Engineer: The target is an SGNH hydrolase-type esterase domain-containing protein from Peribacillus simplex.

Target sequence: MLKGKKIEEVIQDDPDLVIFENSLINNLYQSVSLEQTKKYLESVMTKLQKELPNAKIPIISPNPNGKMENSLRLNYLDYIQASEQVIKTNKWAYMNSKEEIEKKLKKKNMRWADILTNDSIHPNDQGHYIWFEVIKEYFKK

Starting minibinder: QEDFAFSIASEKVKKVAISNSEGHIVLVDLDPDSDDSVEFEFYDDDEGVIRFRARKDNIEALAEAFAIFWRFR

Predicted structure:
Amino acid sequence: MLKGKKIEEVIQDDPDLVIFENSLINNLYQSVSLEQTKKYLESVMTKLQKELPNAKIPIISPNPNGKMENSLRLNYLDYIQASEQVIKTNKWAYMNSKEEIEKKLKKKNMRWADILTNDSIHPNDQGHYIWFEVIKEYFKK
Amino acid sequence: QEDFAFSIASEKVKKVAISNSEGHIVLVDLDPDSDDSVEFEFYDDDEGVIRFRARKDNIEALAEAFAIFWRFR
């Protein structure tokens, strides 16, 4: 799989910190099973931990995007939940950024569509700011 | 939520990778002893590697690297 080949580029860089986004949208669209989705995450993390034993390797959540129809969104949540179960079982560090963004949106009475550009995928200026604030909270000086 | 937190400076973090299962990669070189400049590398299959240099503290640099990473997803 081409994605496994890209992980080797990360390993060759020899980083001290790897932040891995568990992106599930292609798995959903390609009808990869939930079991294979879980096994892929386990395989990637096992390989990263083995090859980078001194690195911290937190996983960051994927974000819902505006490409999803309502029924497709419910299926996507199943993929997210399955992945979160694997993370919890393995006690890996997890940055649930989607949940933190949703908390800020709810407090501001805003929707995901309000912080995305017309493509419903990429953040607009306000989305970049909210994302920036959420990410900063995971790191201390 | 609060399960993951650490200090980049006290960890002596010099190199960060942001990656996903779709093969997007951002590589960040930090200087744990200085915030004068931070170099980013972003990998995109269509655009190749794009490198950035920013004068930001290490936390803001990582947050900006995430914004760049998300832009190219």
């Amino acid at each position: 799989m081409l994605k496994g080949k890209k992980i080797e580029e990360v390993i060759q860089d020899d980083p001290d910190l790897v932040i891995f986004e568990n992106s599930l949208i292609n798995n959903l669209y390609q009808s990869v099973s939930l079991e294979q989705t879980k096994k892929y995450l386990e395989s990637v993390m096992t390989k990263l931990q083995k090859e980078l034993p001194n690195a911290k390797i937190p996983i960051i959540s994927p974000n819902p995007n505006g490409k999803m129809e309502n029924s497709l969104r419910l299926n996507y949540l199943d993929y997210i939940q399955a992945s979160e179960q694997v993370i919890k079982t393995n006690k890996w560090a997890y940055m649930n950024s989607k949940e933190e963004i949703e908390k800020k949106l709810k407090k501001k009475n805003m929707r995901w569509a309000d912080i995305l550009t017309n493509d419903s995928i990429h953040p607009n200026d306000q989305g970049h700011y909210i994302w920036f604030e959420v990410i900063k909270e995971y790191f201390k000086k | 939520q609060e399960d993951f937190a650490f200090s980049i400076a006290s960890e002596k973090v010099k190199k960060v990778a942001i990656s996903n299962s779709e093969g997007h990669i951002v590589l960040v070189d930090l200087d744990p002893d200085s915030d004068d400049s931070v170099e980013f590398e972003f990998y995109d299959d269509d655009e190749g590697v794009i490198r950035f240099r920013a004068r930001k503290d290490n936390i803001e640099a990582l947050a900006e690297a995430f914004a760049i990473f998300w832009r190219f997803r």

Analyst: All structures and binding outcomes here are computed predictions, not laboratory measurements.

Engineer: What about F4Q, F6G and I18F in the binder? Phe4 grazes target Tyr94 and Tyr138, Phe6 grazes Tyr138, and strand residue Ile18 brushes target Ile19.

Analyst: The variant comes out far behind the start in the prediction, with no reliable placement. Such light contacts don't explain so large a loss.

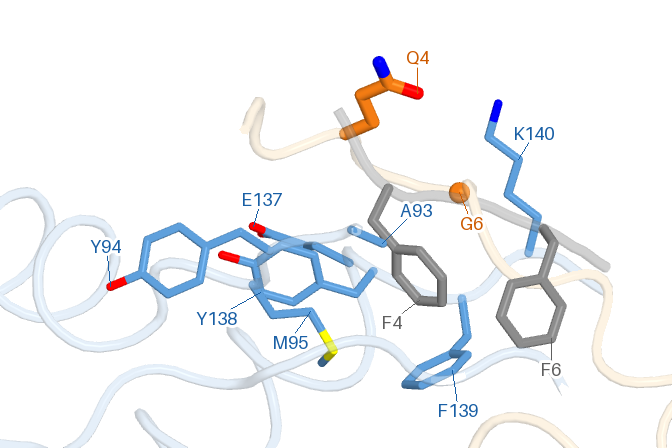
F6G and F4Q near target Tyr94 and Tyr138, with old side chains gray, new ones orange and target residues blue. Throughout, dashed lines are the polar contacts of just the one model drawn; the text counts only contacts that most of the models share.

Engineer: And F69Q with W70Y, in the helix? Phe69 rests against target Glu21, and Trp70 against Asn63, Pro123 and Trp131.

Analyst: They are predicted to be severely damaging, leaving the binding mode uncertain. Making both positions more polar may weaken their packing.

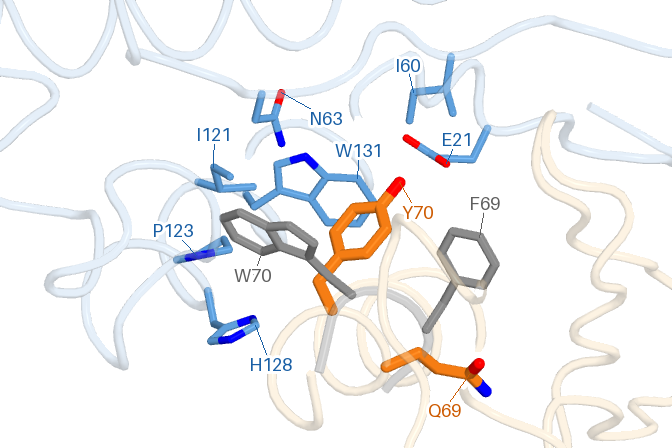
W70Y and F69Q with target Glu21, Asn63, Pro123 and Trp131.

Engineer: F4H and E60L? Phe4 skims target Tyr94 and Tyr138, while helix residue Glu60 leans on target Phe132.

Analyst: This pair is predicted to destabilize the complex. Leu60 still meets Phe132, but His4 only grazes Tyr94. The binder shifts and loses Ile8's backbone hydrogen bond to target Lys140, so position 4 may help seat that loop.

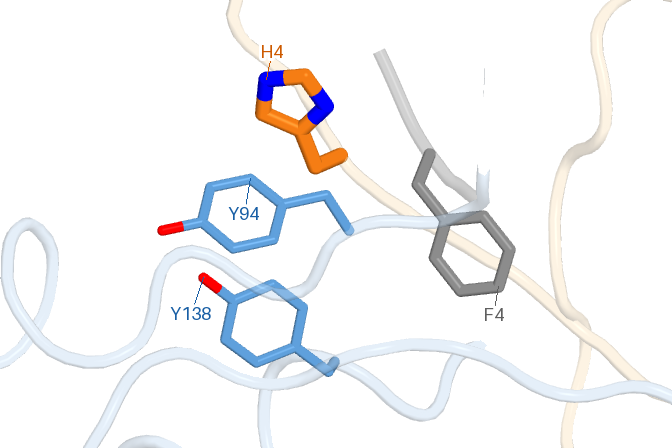
F4H beside target Tyr94 and Tyr138.

Engineer: K15E with E22D? Lys15 pairs its backbone with target Asp16 and Leu17 and forms a salt bridge with Asp13. Glu22 hydrogen-bonds to target Ser23 and Asn26.

Analyst: The prediction puts it far behind, without a dependable pose. Glu15 would face an acidic patch, and the shorter Asp22 might not reach its partners.

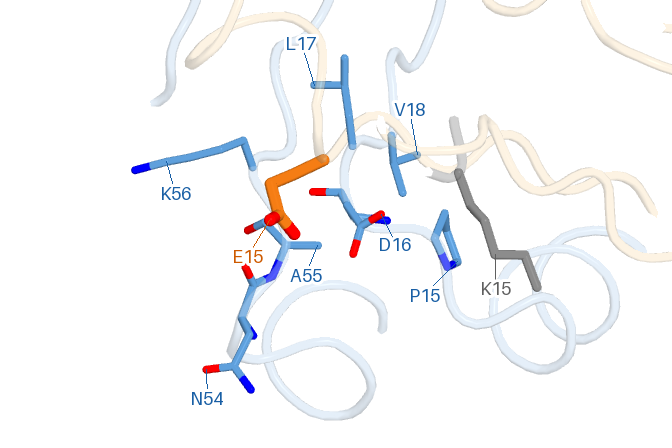
K15E near target Pro15, Asp16 and Leu17.

Engineer: I8R and E11I? Loop residue Ile8 sits on target Phe139 and makes that Lys140 bond. Glu11 has no lasting contact.

Analyst: Heavy damage is predicted, and no convincing complex forms. Arginine may be a poor substitute for nonpolar packing beside a lysine-rich tail.

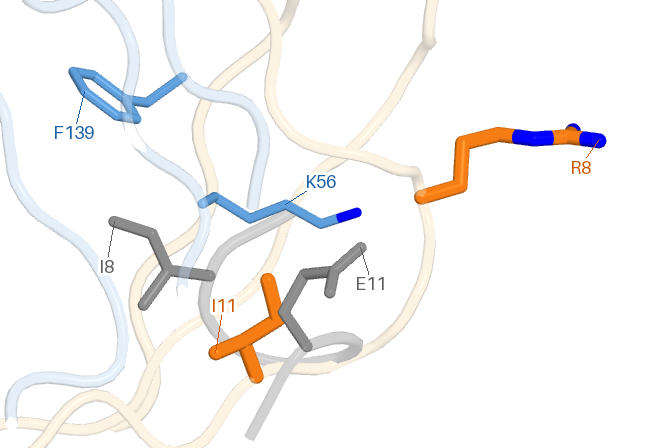
I8R and E11I with target Lys56 and Phe139.

Engineer: S7R plus L27V? Ser7 brushes target Lys140, and Leu27, on the second strand, contacts target Asp13.

Analyst: It comes out behind in the prediction. Arg7 lies against Lys140 and hydrogen-bonds to target Glu137's backbone, but Val27 loses contact and Lys15 loses its salt bridge. Those losses may outweigh the gain.

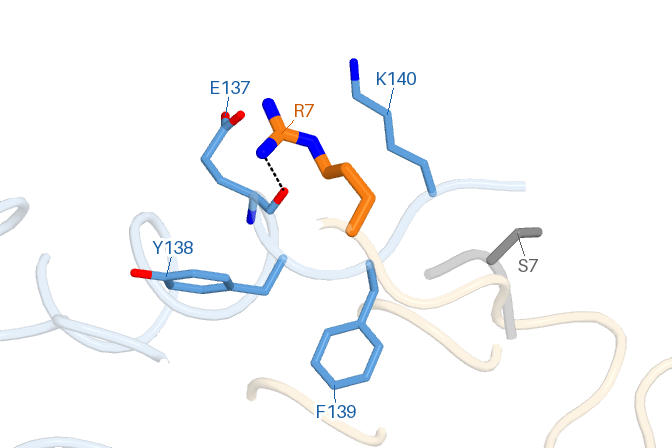
S7R with target Glu137 and Lys140.

Engineer: V13N, V16Q and S21I? Both valines touch target Leu17. Ser21 contacts target Tyr40 and hydrogen-bonds to Ser23's backbone.

Analyst: They are predicted to destabilize the complex greatly, and no clear pose emerges. Polar amides probably cover Leu17 poorly, and isoleucine lacks serine's hydroxyl.

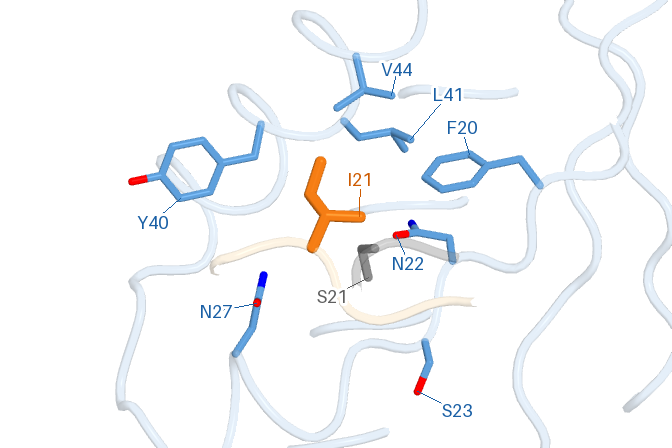
S21I near target Ser23 and Tyr40.

Engineer: S21G with E22N? Both original loop residues hydrogen-bond to target Ser23, and Glu22 also to Asn26.

Analyst: The variant falls behind in the prediction. Those bonds give way to glancing contacts around target Lys6, suggesting that the loop loses its anchoring.

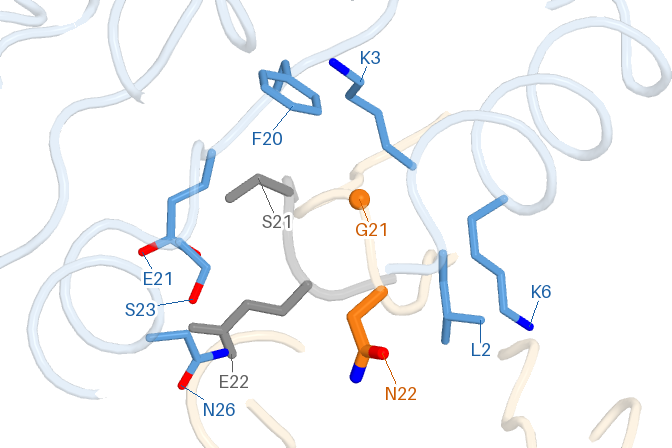
S21G and E22N with target Lys6, Ser23 and Asn26.

Engineer: S7D and W70F? Ser7 only skims target Lys140, while Trp70 lies against target Asn63, Pro123 and Trp131.

Analyst: The pair is predicted to be advantageous and becomes the incumbent, the design to beat. Asp7 contacts target Lys141. Phe70 keeps Trp131, adds Glu21 and Ile60, and hydrogen-bonds through its backbone to Asn63. An acid may suit the basic tail, and a compact nonpolar ring the helix site. The earlier tyrosine variant also changed Phe69, so its hydroxyl can't be singled out.

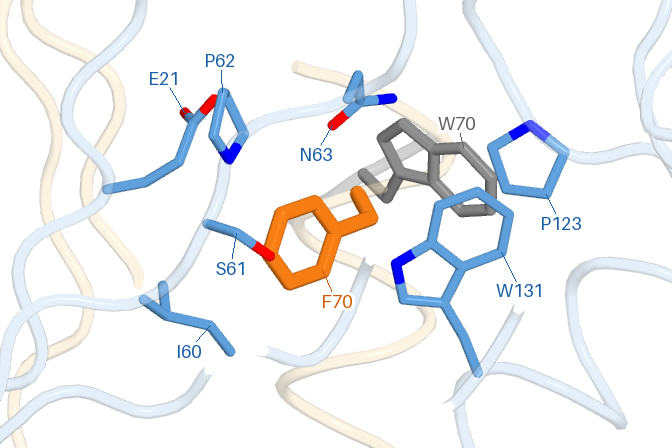
W70F among target Glu21, Ile60, Asn63 and Trp131.

Engineer: D29R with E64Y? Asp29, on the second strand, sits near the like-charged target Asp13. Glu64 now hydrogen-bonds to target His128 and touches Phe132.

Analyst: It comes out ahead in the prediction, and both mutations carry forward. Arg29 forms a salt bridge with Asp13 as Lys15 loses its own, and Tyr64 makes no steady contact. Turning repulsion into attraction is the likelier cause, though it isn't isolated.

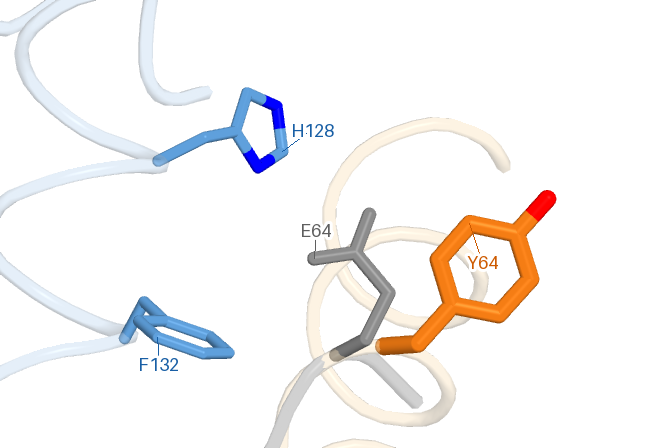
E64Y with target His128 and Phe132.

Engineer: D7E, I18M and F66N? Asp7 contacts target Lys141, Ile18 grazes target Ile19, and helix residue Phe66 covers Ile19, Ile60 and Ile135.

Analyst: A large destabilization is predicted. Glu7 meets target Lys140 and Met18 reaches Ile19, but Asn66 only brushes Trp131 and Ile135, and the binder shifts. A small amide probably cannot fill that hydrophobic patch.

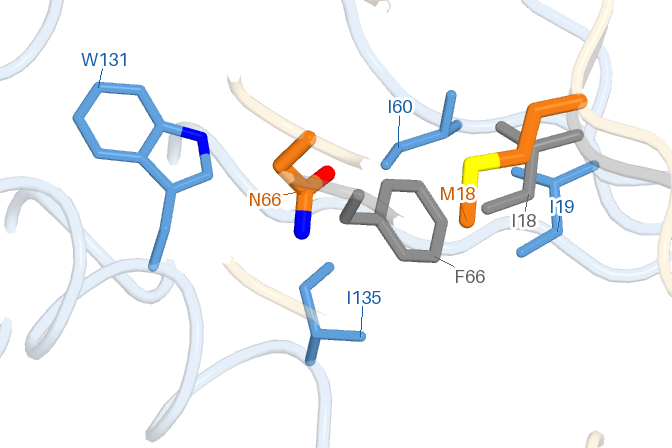
F66N and I18M with target Ile19, Ile60 and Ile135.

Engineer: E2P and D45G, both in loops? Glu2 has no stable partner, and Asp45 skims target Met1.

Analyst: They are predicted to be tolerated, about level with the incumbent, which stays. Pro2 meets target Glu137 and Tyr138, Gly45 has no steady contact, and gains and losses elsewhere seem to cancel.

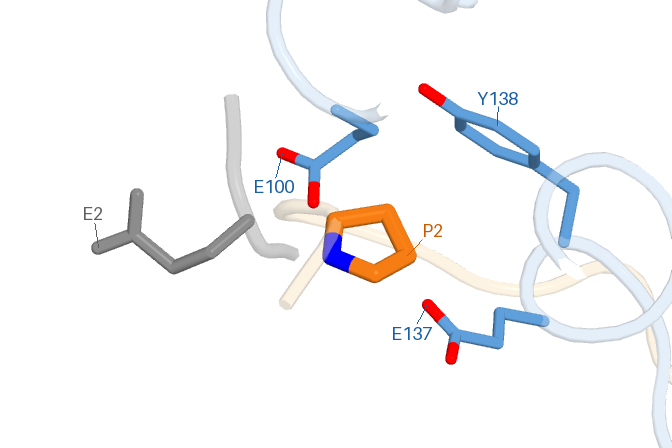
E2P near target Glu137 and Tyr138.

Engineer: E2P with A5S and F6I? Glu2 is free, and Ala5 touches target Lys141. Phe6 contacts target Leu17, Lys56 and Phe139, with a backbone bond to Tyr138.

Analyst: These are predicted to stabilize the complex, and all three join the incumbent. Pro2 has no steady contact, while Ser5 meets Tyr138 and Lys140. Ile6 keeps Leu17, Phe139 and the Tyr138 bond, and both it and Ile8 gain backbone bonds to Lys140. Branched isoleucine may favor an extended chain along the target's tail.

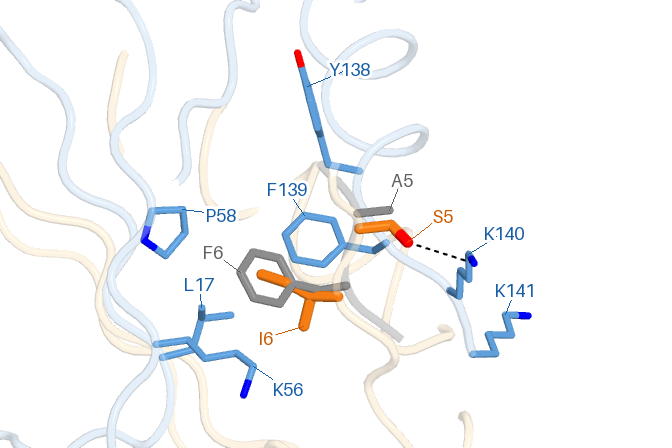
F6I and A5S with target Leu17, Tyr138, Phe139 and Lys140.

Engineer: Q1M, F4Y and V13I? Gln1 is free, Phe4 now nestles among target Pro58, Ala93, Tyr94 and Met95, and Val13 touches target Leu17.

Analyst: The prediction is essentially unchanged, so none is kept. Met1 grazes target Glu100, Tyr4 retains its partners except Tyr94, and Ile13 still meets Leu17. Similar side chains apparently do similar work here.

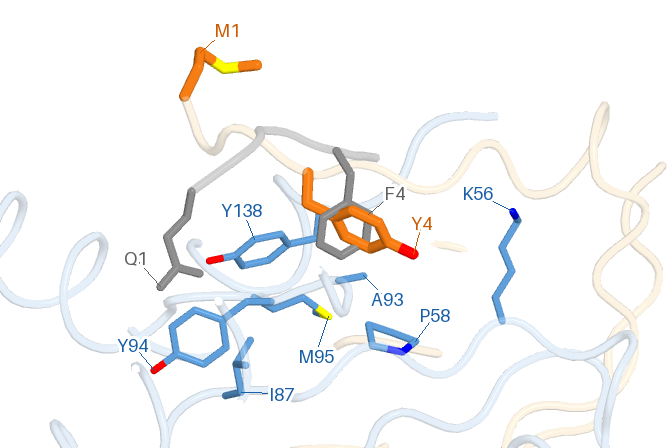
F4Y and Q1M, with target Pro58, Ala93, Tyr94 and Met95.

Engineer: I18Y, F66M and A67R? Ile18 brushes target Ile19, Phe66 covers Ile19, Ile60 and Ile135, and Ala67 skims target His128.

Analyst: This comes out far behind in the prediction. Tyr18 hydrogen-bonds to target Glu21 and Arg67 rests on His128, but Met66 trades Ile60 and Ile135 for Trp131. The ring may be needed, although both Phe66 replacements come with a mutation at 18.

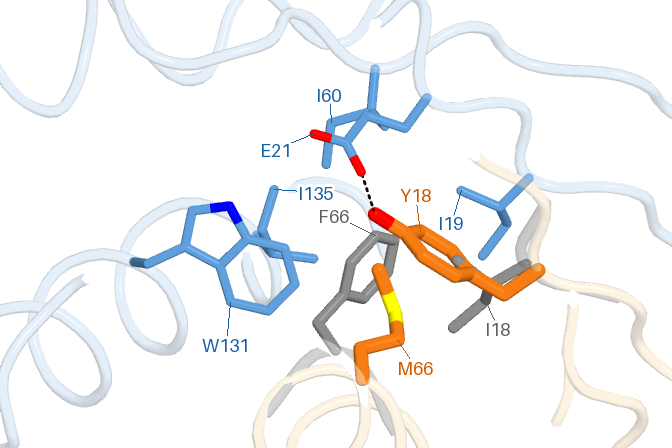
F66M and I18Y with target Ile19, Glu21, Ile60 and Trp131.

Engineer: K15Y and D45L? Lys15 contacts target Pro15 and hydrogen-bonds to the backbones of Asp13, Asp16 and Leu17. Asp45 grazes target Met1.

Analyst: The pair is predicted to be very damaging, with no trustworthy pose. As with K15E, removing a positive charge beside the target's acidic loop may be responsible.

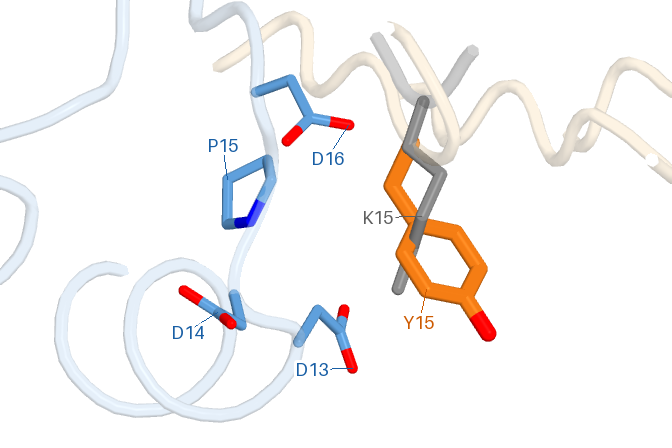
K15Y beside target Asp13, Pro15 and Asp16.

Engineer: F4Y with S21G? Phe4 occupies the site around target Pro58 and Met95, while Ser21 now only brushes target Phe20 and Ser23.

Analyst: It trails the incumbent in the prediction. Tyr4 sits much as in the earlier neutral variant, which points toward Gly21. Neighboring Asn20 and Glu22 lose hydrogen bonds to target Glu21 and Ser23, perhaps because glycine loosens the loop.

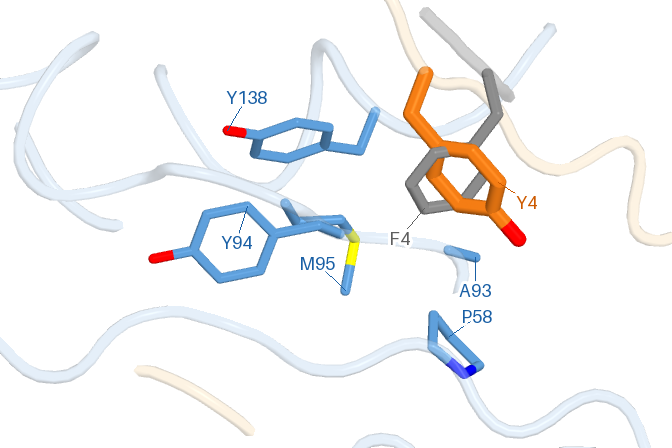
F4Y with target Pro58, Ala93 and Met95.

Engineer: Q1V, S19L and E22Q? Gln1 is free, Ser19 pairs its backbone with target Ile19 and Glu21, and Glu22 hydrogen-bonds to target Ser23 and Asn26.

Analyst: They are predicted to destabilize the complex. Val1 skims target Glu100, and Leu19 keeps the pairing while adding target Leu2, Val10 and Phe20. Gln22, however, loses the hydrogen bonds, which may cost more than that packing gains.

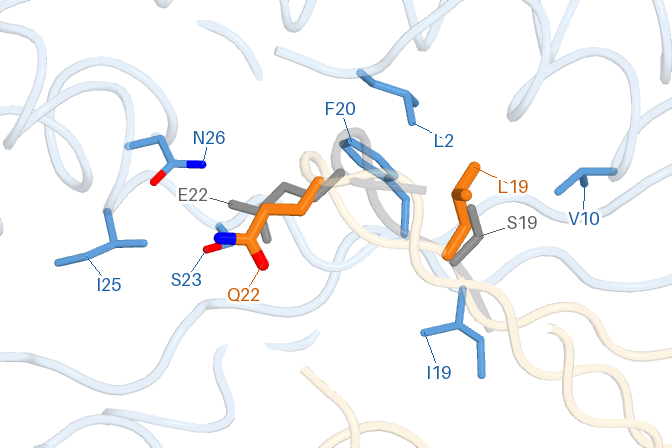
S19L and E22Q with target Val10, Phe20, Ser23 and Asn26.

Engineer: Which design is best overall?

Analyst: The one carrying E2P, A5S, F6I, S7D, D29R, E64Y and W70F. It comes out far ahead of the start in the prediction, with a confidently modelled interface.

Its sequence: QPDFSIDIASEKVKKVAISNSEGHIVLVRLDPDSDDSVEFEFYDDDEGVIRFRARKDNIEALAYAFAIFFRFR

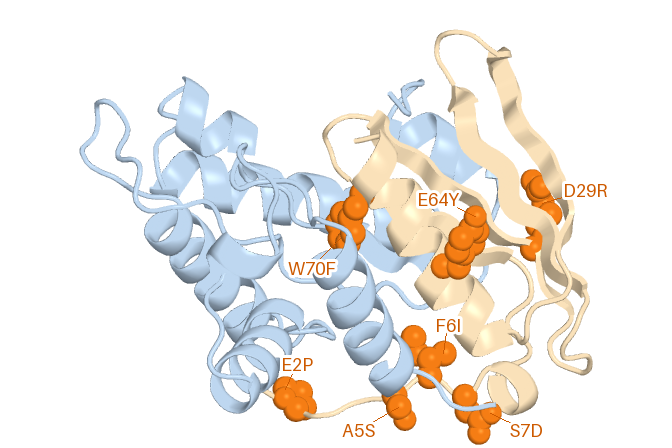
The final complex, with the target pale blue, the binder pale orange and the mutated side chains as orange spheres.

Engineer: What does this target want from a binder?

Analyst: The predictions favor a strand, binder residues 15 to 19, paired with the target's backbone from Asp16 to Glu21, with nonpolar residues at 13 and 16 covering Leu17. Positive charge at 15 and 29 suits the region around target Asp13, and Glu22 supplies hydrogen bonds to target Ser23 and Asn26.

In the helix, they favor Phe66 over the target's isoleucine patch and Phe70 against target Pro123 and Trp131. The binder's opening loop does best with phenylalanine or tyrosine at 4, and isoleucines at 6 and 8 against target Phe139. Acidic residues such as Asp35 and Asp57 pair with target Lys141.

They disfavor polar replacements at those hydrophobic sites, glycine at 21, and losing Lys15 or Glu22. Since the mutations all come in groups, these preferences remain inferences.